Designing an antibody Fv against an archaeal thioredoxin

The site on this thiol reductase thioredoxin, from an Archaeoglobales archaeon, mixes greasy and charged chemistry. Along a helix and the neighbouring strands, phenylalanines and leucines lie among glutamates and lysines, so a binder has to cover the hydrophobic surface without stranding the charges around it.

Target sequence: MIELNKENFDETISNGIVLVDFYSKQCGKCKLIEPILDDLSTKFNVKFAKLNVRENREIARRYGIIGLPVLILFENGKVLGKLKPKSDKEVKEFIESFLKS

Starting Fv: VH: QVQLQESGPGLVAPSQSLSITCTVSGFSLSSAVINWVRQPPGKGLEWLGMILPDDLTSYNSALKSRLSISKDNSKSQVFLKMNSLHTDDTARYYCARLLKGSMAYWGQGTTLTVSS VL: DIVLTQSPASLSASVGETVTITCRASGNVGTNLAWYQQKQGKSPQLLVYYVNNLMDGVPSRFSGSGSGTQYSLKINSLQPEDFGSYYCQHRDALTFTFGGGTKLEIK

Folding the sequences together gives this model.
């Protein structure tokens, strides 16, 4: 997964469909979701990326990130949806709403 | 075994309000995107709106002032409300689940007749 | 808002013929275009998503194509079960627009 920051965030989300995992290193649940996203990234022809909210508070605030992890799906810079994942099944169902595999 | 089923009042007087329920099964409503579509008799399909996992809604701009979509994840139910009904709102109303960017699973629909 | 214009609005054809239904957009649609079939008295069914991908169980005699503002659904060797109405649909982020429909009737 691509690591995002203030320098590459806007360009990365501006073209095509991008899934962004908003995380922190202190978030245990975030670590549980990362292998699921890595597996799914091999199944979908879209960019999977991640953003550390503690290092990028302005971006986290822009998208109203409250609590972690949060997955946001973007299409050409626009938000298609947000998910606070509770299970592997929910992550897959959220992605499959918009993406072909 | 994805299933969606609409239920509604059938017949409503003009100027009243509509409430239709979509009951779903075979998937988690909390991670799904649900759309509402209507079809007047003998006419085409008209998208009404949708609700997303985070309860964000999007509406047909022509109908937005009269529409409200909400859900109850614990009951697996999505609700369509429409105010200030006209006879032109007579239609079959469908709920549908988004998959692969398109409406892949549809309910059977429920007919609303707006008449005195 | 993008407007989808389907043509023809109505079409008569015989079993075994090949037909093409078109969907023209008022602006660039890209890949967010789908086709639905609706048989008399039934719910719509998704046939094609992302321009040219067939849903599971859809016969290979159906094919979608197009780009930009011009899209087509082709049905090779029509079967009796193919008669009904066809709708194209565009998704722009979180809004959807249907075309006006094409009614395919037995000649």
């Amino acid at each position: 997964m691509i690591e995002l920051n203030k320098e590459n965030f806007d360009e990365t989300i501006s073209n095509g469909i991008v899934l962004v995992d908003f995380y922190s290193k202190q978030c245990g649940k975030c670590k549980l979701i990362e292998p699921i996203l890595d597996d799914l990234s091999t199944k979908f022809n879209v960019k999977f990326a991640k953003l550390n909210v503690r290092e990028n508070r302005e971006i986290a605030r822009r998208y109203g990130i409250i609590g972690l992890p949060v997955l946001i799906l973007f299409e050409n810079g626009k938000v298609l949806g947000k998910l606070k994942p509770k299970s592997d099944k929910e992550v897959k169902e959220f992605i499959e709403s918009f993406l072909k595999s | 075994q994805v299933q969606l089923q609409e239920s509604g009042p059938g017949l409503v007087a003009p100027s009243q309000s509509l409430s239709i329920t979509c009951t779903v099964s075979g998937f988690s409503l909390s991670s799904a995107v649900i759309n509402w579509v209507r079809q007047p008799p003998g006419k085409g399909l008209e998208w009404l709106g949708m609700i997303l996992p985070d309860d964000l809604t999007s509406y047909n701009s022509a109908l937005k002032s009269r529409l409200s979509i909400s859900k109850d994840n614990s009951k697996s139910q999505v609700f369509l409300k429409m105010n200030s009904l006209h006879t032109d709102d007579t239609a079959r109303y469908y709920c549908a689940r988004l998959l692969k960017g398109s409406m892949a699973y549809w309910g059977q629909g429920t007919t609303l007749t707006v008449s005195s | 808002d993008i407007v989808l214009t389907q043509s023809p609005a109505s079409l008569s054809a015989s079993v075994g013929e090949t037909v093409t239904i078109t969907c023209r957009a008022s602006g660039n649609v890209g890949t967010n275009l789908a086709w639905y079939q609706q048989k008399q008295g039934k719910s719509p069914q998704l046939l094609v998503y992302y321009v040219n991908n067939l849903m599971d169980g859809v016969p290979s005699r159906f094919s979608g194509s197009g780009s930009g503002t011009q899209y087509s659904l082709k049905i090779n060797s029509l079967q009796p079960e193919d008669f009904g109405s066809y709708y194209c649909q565009h998704r722009d982020a979180l809004t959807f627009t249907f075309g006006g429909g094409t009614k395919l009737e037995i000649k």

The structures and binding changes described here were all computed from modelled interfaces, and none was measured. Heavy and light chain residues carry the prefixes H: and L:, target residues carry none, and numbering is sequential along each chain. Each mutant was compared with the parent sequence, meaning the best design up to that point.

The first mutant was L:R91K, in CDR-L3, where the arginine formed a salt bridge with E75 and lay against F98. What followed for predicted binding was a large impairment. Lysine kept both interactions, while H:L52 gained contact with G81 and H:K100 lost L99. These shifts hardly explain the penalty, though arginine's flat guanidinium may suit a spot between a carboxylate and a ring better.

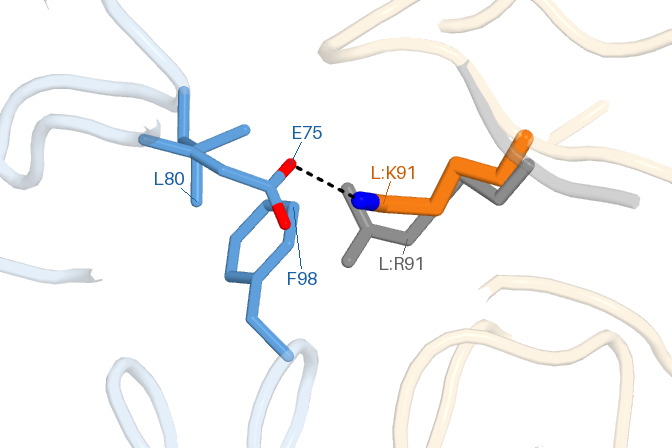
L:R91K beside E75, L80 and F98, with the old side chain gray, the new one orange and target residues blue. Only one of the repeated predictions is pictured each time, with dashes for its possible hydrogen bonds; the description keeps to bonds found in a majority of the models.

H:A32S changed a CDR-H1 alanine that only grazed S97. In terms of predicted binding, it was an improvement, and it became the parent sequence. The serine brushed both E93 and S97, while H:K100 and L:N53 lost their contacts with target K100. A small hydroxyl may suit this polar face of the helix, but no new hydrogen bond accounted for the gain.

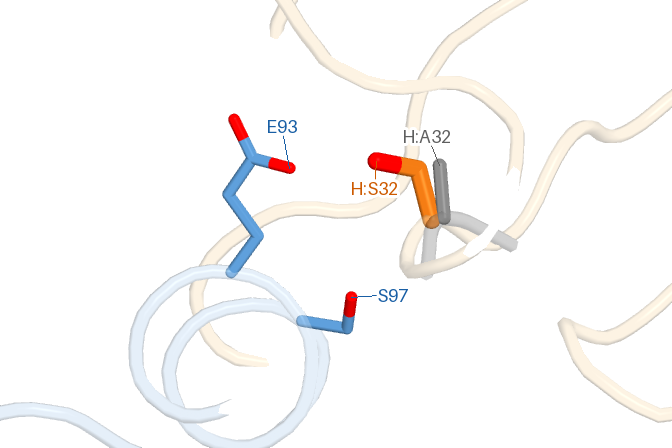
H:A32S with E93 and S97.

H:M103L replaced a CDR-H3 methionine that had no lasting contact with the target. This mutant was predicted to be a weaker binder and was dropped. Leucine did not engage the target either, so any effect was presumably indirect, perhaps through the support of the loop.

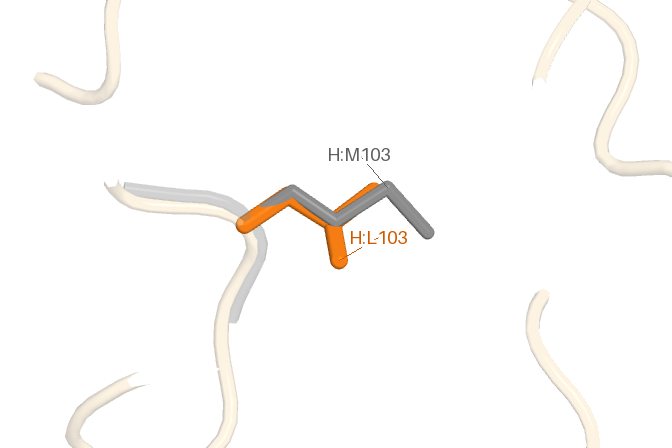
H:M103L, with no target residue near enough to be drawn.

H:G101E put a side chain on a CDR-H3 glycine whose backbone hydrogen-bonded to that of S97. The computed result was a large impairment. The mutant could not be placed reliably on the target, so its contacts are unknown. Such a close main-chain approach probably leaves little room for glutamate, and the loop may also need glycine's flexibility.

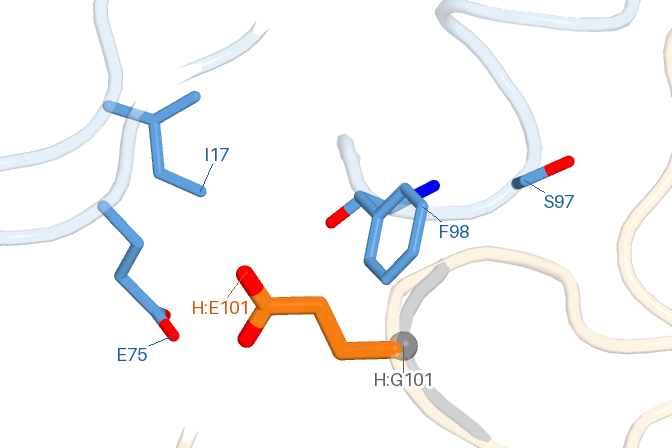
H:G101E laid onto the earlier design's pose, with I17, E75, S97 and F98.

H:S32P altered the serine that lightly touched E93 and S97. For predicted binding, this was a long step backward from the parent sequence. Proline only skimmed S97, and the backbone hydrogen bond from H:S28 to E93 disappeared. Unlike alanine or serine, proline lacks an amide hydrogen and restricts the backbone, so it may have distorted CDR-H1.

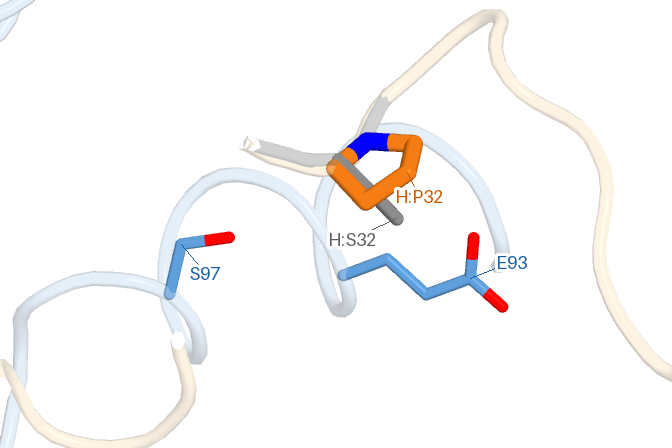
H:S32P with E93 and S97.

L:N32K changed a CDR-L1 asparagine that hydrogen-bonded to E75. The mutant was modelled as about equally effective, and the parent sequence stayed. Lysine lay along E75 and formed a salt bridge with it. With L:R91 already pairing with that carboxylate, another cation may have added too little to repay its desolvation.

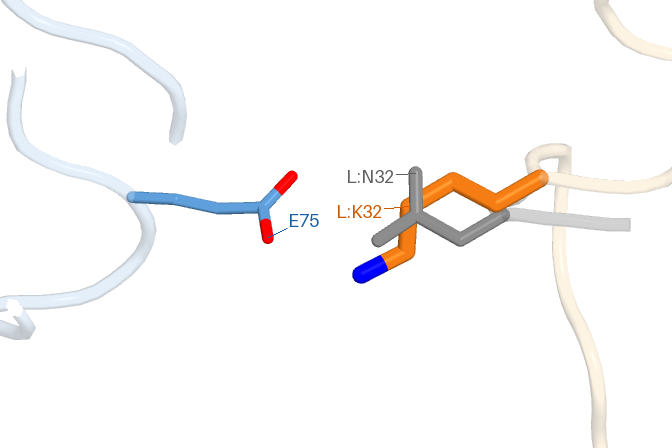
L:N32K with E75.

H:F27H/H:S31Q made two changes in CDR-H1. The phenylalanine had only marginal contact with E93, whereas the serine rested on E90, hydrogen-bonded to E93 and shared a backbone hydrogen bond with F94. The predicted consequence was severe impairment. Histidine settled against E93 and glutamine hydrogen-bonded to E90, but the serine's bonds were gone, as were the links from H:S28 to E93, H:S30 to E90 and H:P53 to F94. New contacts from H:K100 to target K100 and L:A93 to K78 did not compensate. The loop's fit to the helix seems to have loosened, though neither change can be singled out.

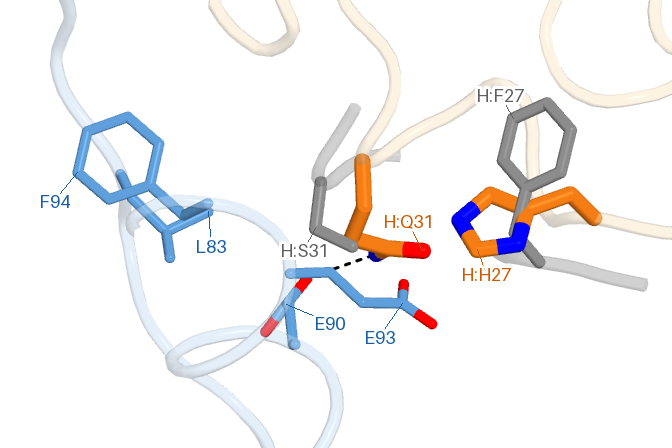
H:F27H/H:S31Q with L83, E90, E93 and F94.

H:F27N/H:S31K replaced the same two residues, the phenylalanine near E93 and the serine bonded to the helix. In predicted binding, it fell far behind the parent sequence. Asparagine scarcely reached E93, and lysine lay against E90 and E93 without forming a salt bridge. The surrounding losses and gains matched the previous mutant's. Both pairs removed a ring that commonly supports CDR-H1 and lengthened a closely fitted serine, and either could have disturbed the loop.

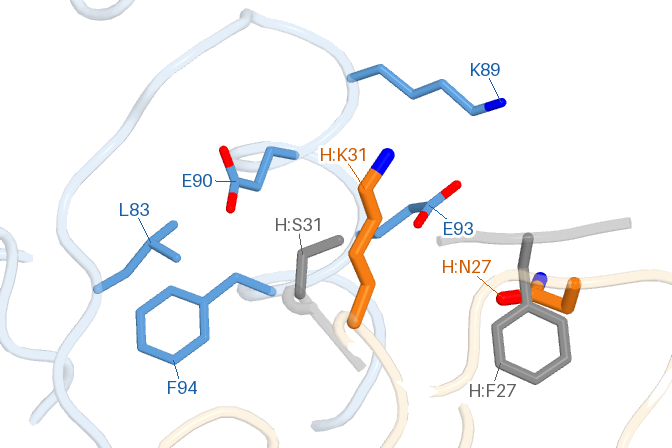
H:F27N/H:S31K with L83, K89, E90, E93 and F94.

H:L98Q changed the CDR-H3 leucine that sat against S97 and F98. This mutant was expected to bind more weakly and was set aside. Glutamine hydrogen-bonded to the S97 backbone but left F98. H:V33 picked up S97 and H:G101 bonded to the F98 backbone, while H:K100 lost its backbone bond to S97. The polar gains apparently did not repay the loss of hydrophobic cover on the ring.

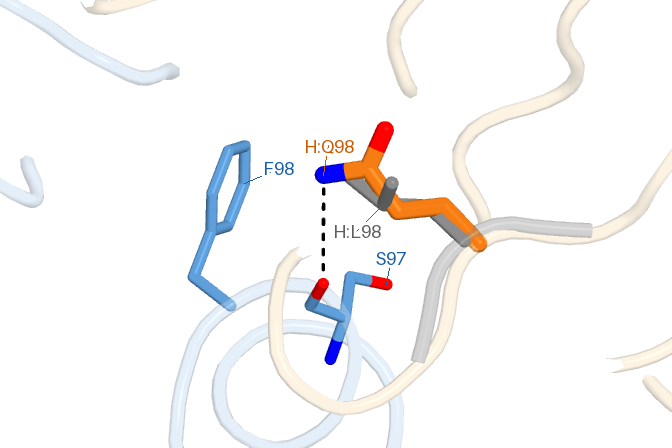
H:L98Q with S97 and F98.

L:Y49Q replaced a framework tyrosine that lay against target K100. Modelled binding suffered a large impairment. Glutamine made no persistent contact with the target, which suggests that the broad aromatic face offered the lysine a surface that a slim amide could not.

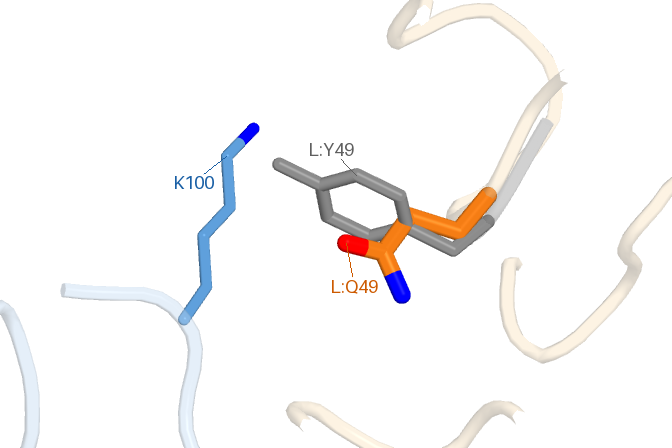
L:Y49Q with target K100.

L:R91K was then tried on the parent sequence carrying H:A32S, where arginine still met E75 and F98. It was a major step backward in predicted binding. Lysine kept the salt bridge, but this time both it and L:L94 lost F98. Taken with the earlier mutant, this suggests that positive charge alone was not enough here.

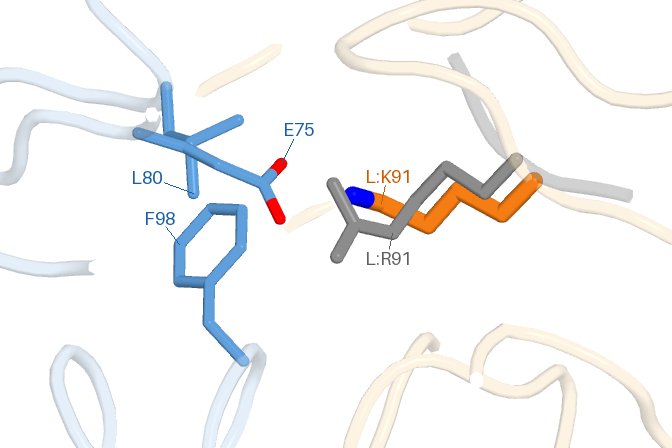
L:R91K with E75, L80 and F98.

H:M103L/L:A93H combined a change at the methionine that stayed clear of the target with one at a CDR-L3 alanine lying just within reach of E75, K78 and L80. The pair was predicted to be a stronger binder, and both changes entered the parent sequence. Histidine hydrogen-bonded to E75 and the V79 backbone and nestled against K78 and L80, while the leucine still made no steady contact. H:K100 and L:N53 also regained target K100. Since H:M103L alone had been unfavorable, the histidine probably supplied the gain, its ring filling space along the strand while offering polar partners.

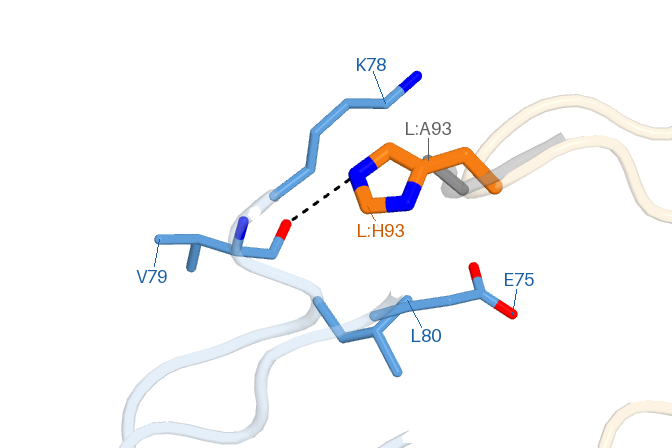
L:A93H with E75, K78, V79 and L80.

H:K100Y changed a CDR-H3 lysine that made backbone hydrogen bonds with E96 and S97 and leaned on L99 and target K100. What followed was enhancement of predicted binding, and the change was carried forward. Tyrosine preserved all those contacts, although L:N53 lost its hydrogen bond to target K100. The contacts alone do not explain the gain, but an uncharged ring plausibly makes a better neighbour for a leucine and a lysine than another cation does.

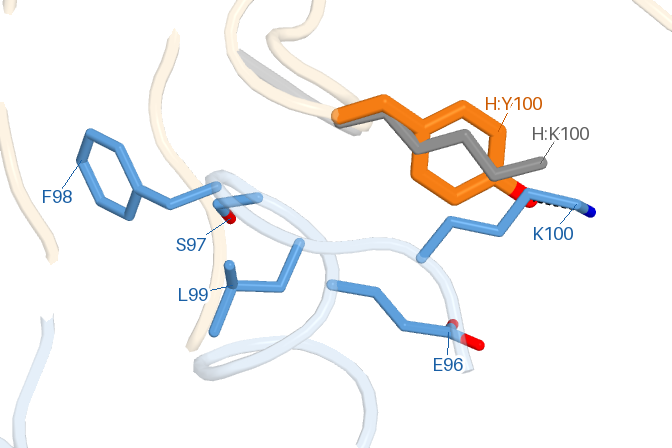
H:K100Y with target E96, S97, F98, L99 and K100.

H:S30D replaced a CDR-H1 serine that hydrogen-bonded to E90. For computed binding it was neither a clear gain nor a clear loss, and it was not kept. Aspartate formed a salt bridge with K86 but sat close to the like-charged E90, which now hydrogen-bonded to H:S28. Attraction and repulsion may have roughly cancelled.

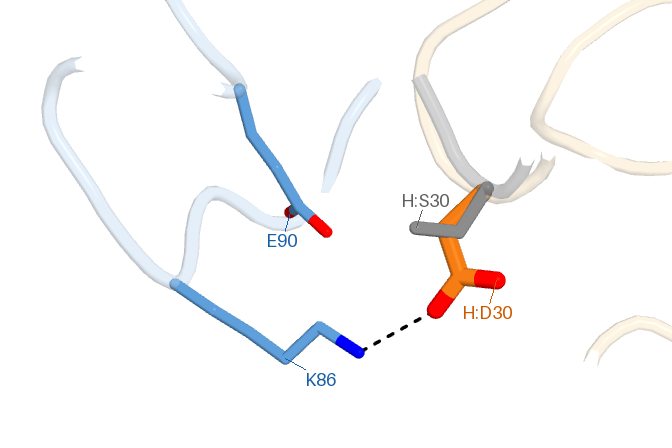
H:S30D with K86 and E90.

H:L98F/L:L94V changed two leucines flanking F98, the heavy-chain one also touching S97 and the light-chain one L80. The mutant was predicted to be a much weaker binder. Phenylalanine retained S97 and F98, but the shorter valine lost F98 and only grazed L80. H:S31 lost its backbone bond to F94 while gaining L83, and H:S28 bonded to E90. A gap at the valine or crowding by the ring could each be responsible, and the pair did not separate them.

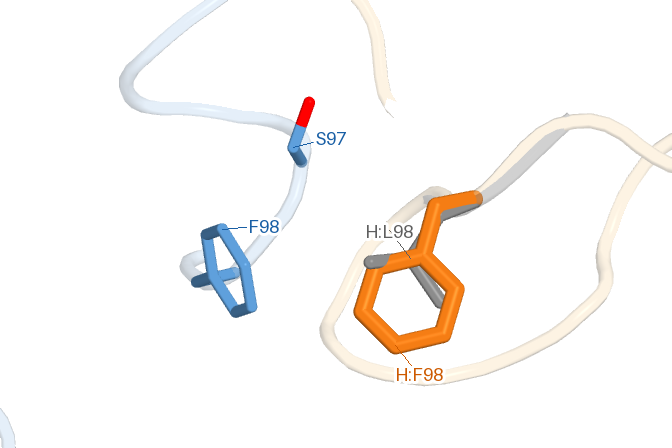
H:L98F with S97 and F98.

The best design overall was H:A32S/H:K100Y/H:M103L/L:A93H. It was predicted to bind far better than the starting Fv, with a confidently modelled interface.

Final Fv: VH: QVQLQESGPGLVAPSQSLSITCTVSGFSLSSSVINWVRQPPGKGLEWLGMILPDDLTSYNSALKSRLSISKDNSKSQVFLKMNSLHTDDTARYYCARLLYGSLAYWGQGTTLTVSS VL: DIVLTQSPASLSASVGETVTITCRASGNVGTNLAWYQQKQGKSPQLLVYYVNNLMDGVPSRFSGSGSGTQYSLKINSLQPEDFGSYYCQHRDHLTFTFGGGTKLEIK

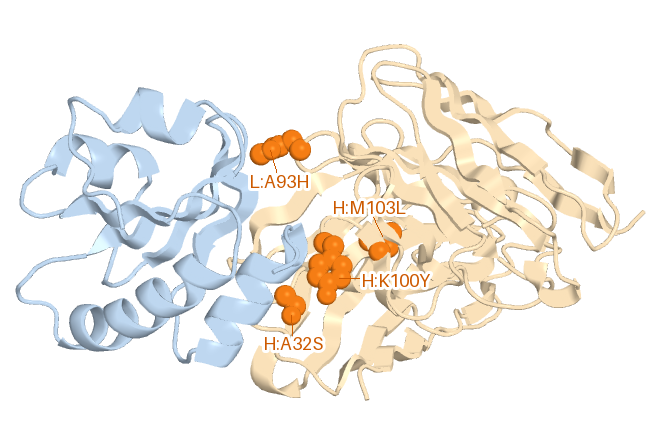
The whole final complex, with the target pale blue, the binder pale orange and side chains that differ from the start as orange spheres.

The predictions favor a binder that surrounds F98 with well-fitted hydrophobic side chains, here H:V33, H:L98 and L:L94, together with arginine at L:91 reaching to E75. Along the strand, they favor a ring that can hydrogen-bond, as L:H93 did, and beside target K100 they favor aromatic faces, supplied by L:Y49 and H:Y100. The helix was held by small serines in CDR-H1 near E90 and E93 and by the CDR-H3 backbone at E96 and S97, where H:G101 is best left as glycine.

They disfavor proline at H:32, lysine at L:91, glutamine at H:98 or L:49, and the paired replacements tried at H:27 and H:31 or at H:98 and L:94. Added salt bridges at L:32 and H:30 brought no predicted benefit, so close fit and preserved backbone hydrogen bonds appear to matter more to this target than extra charge.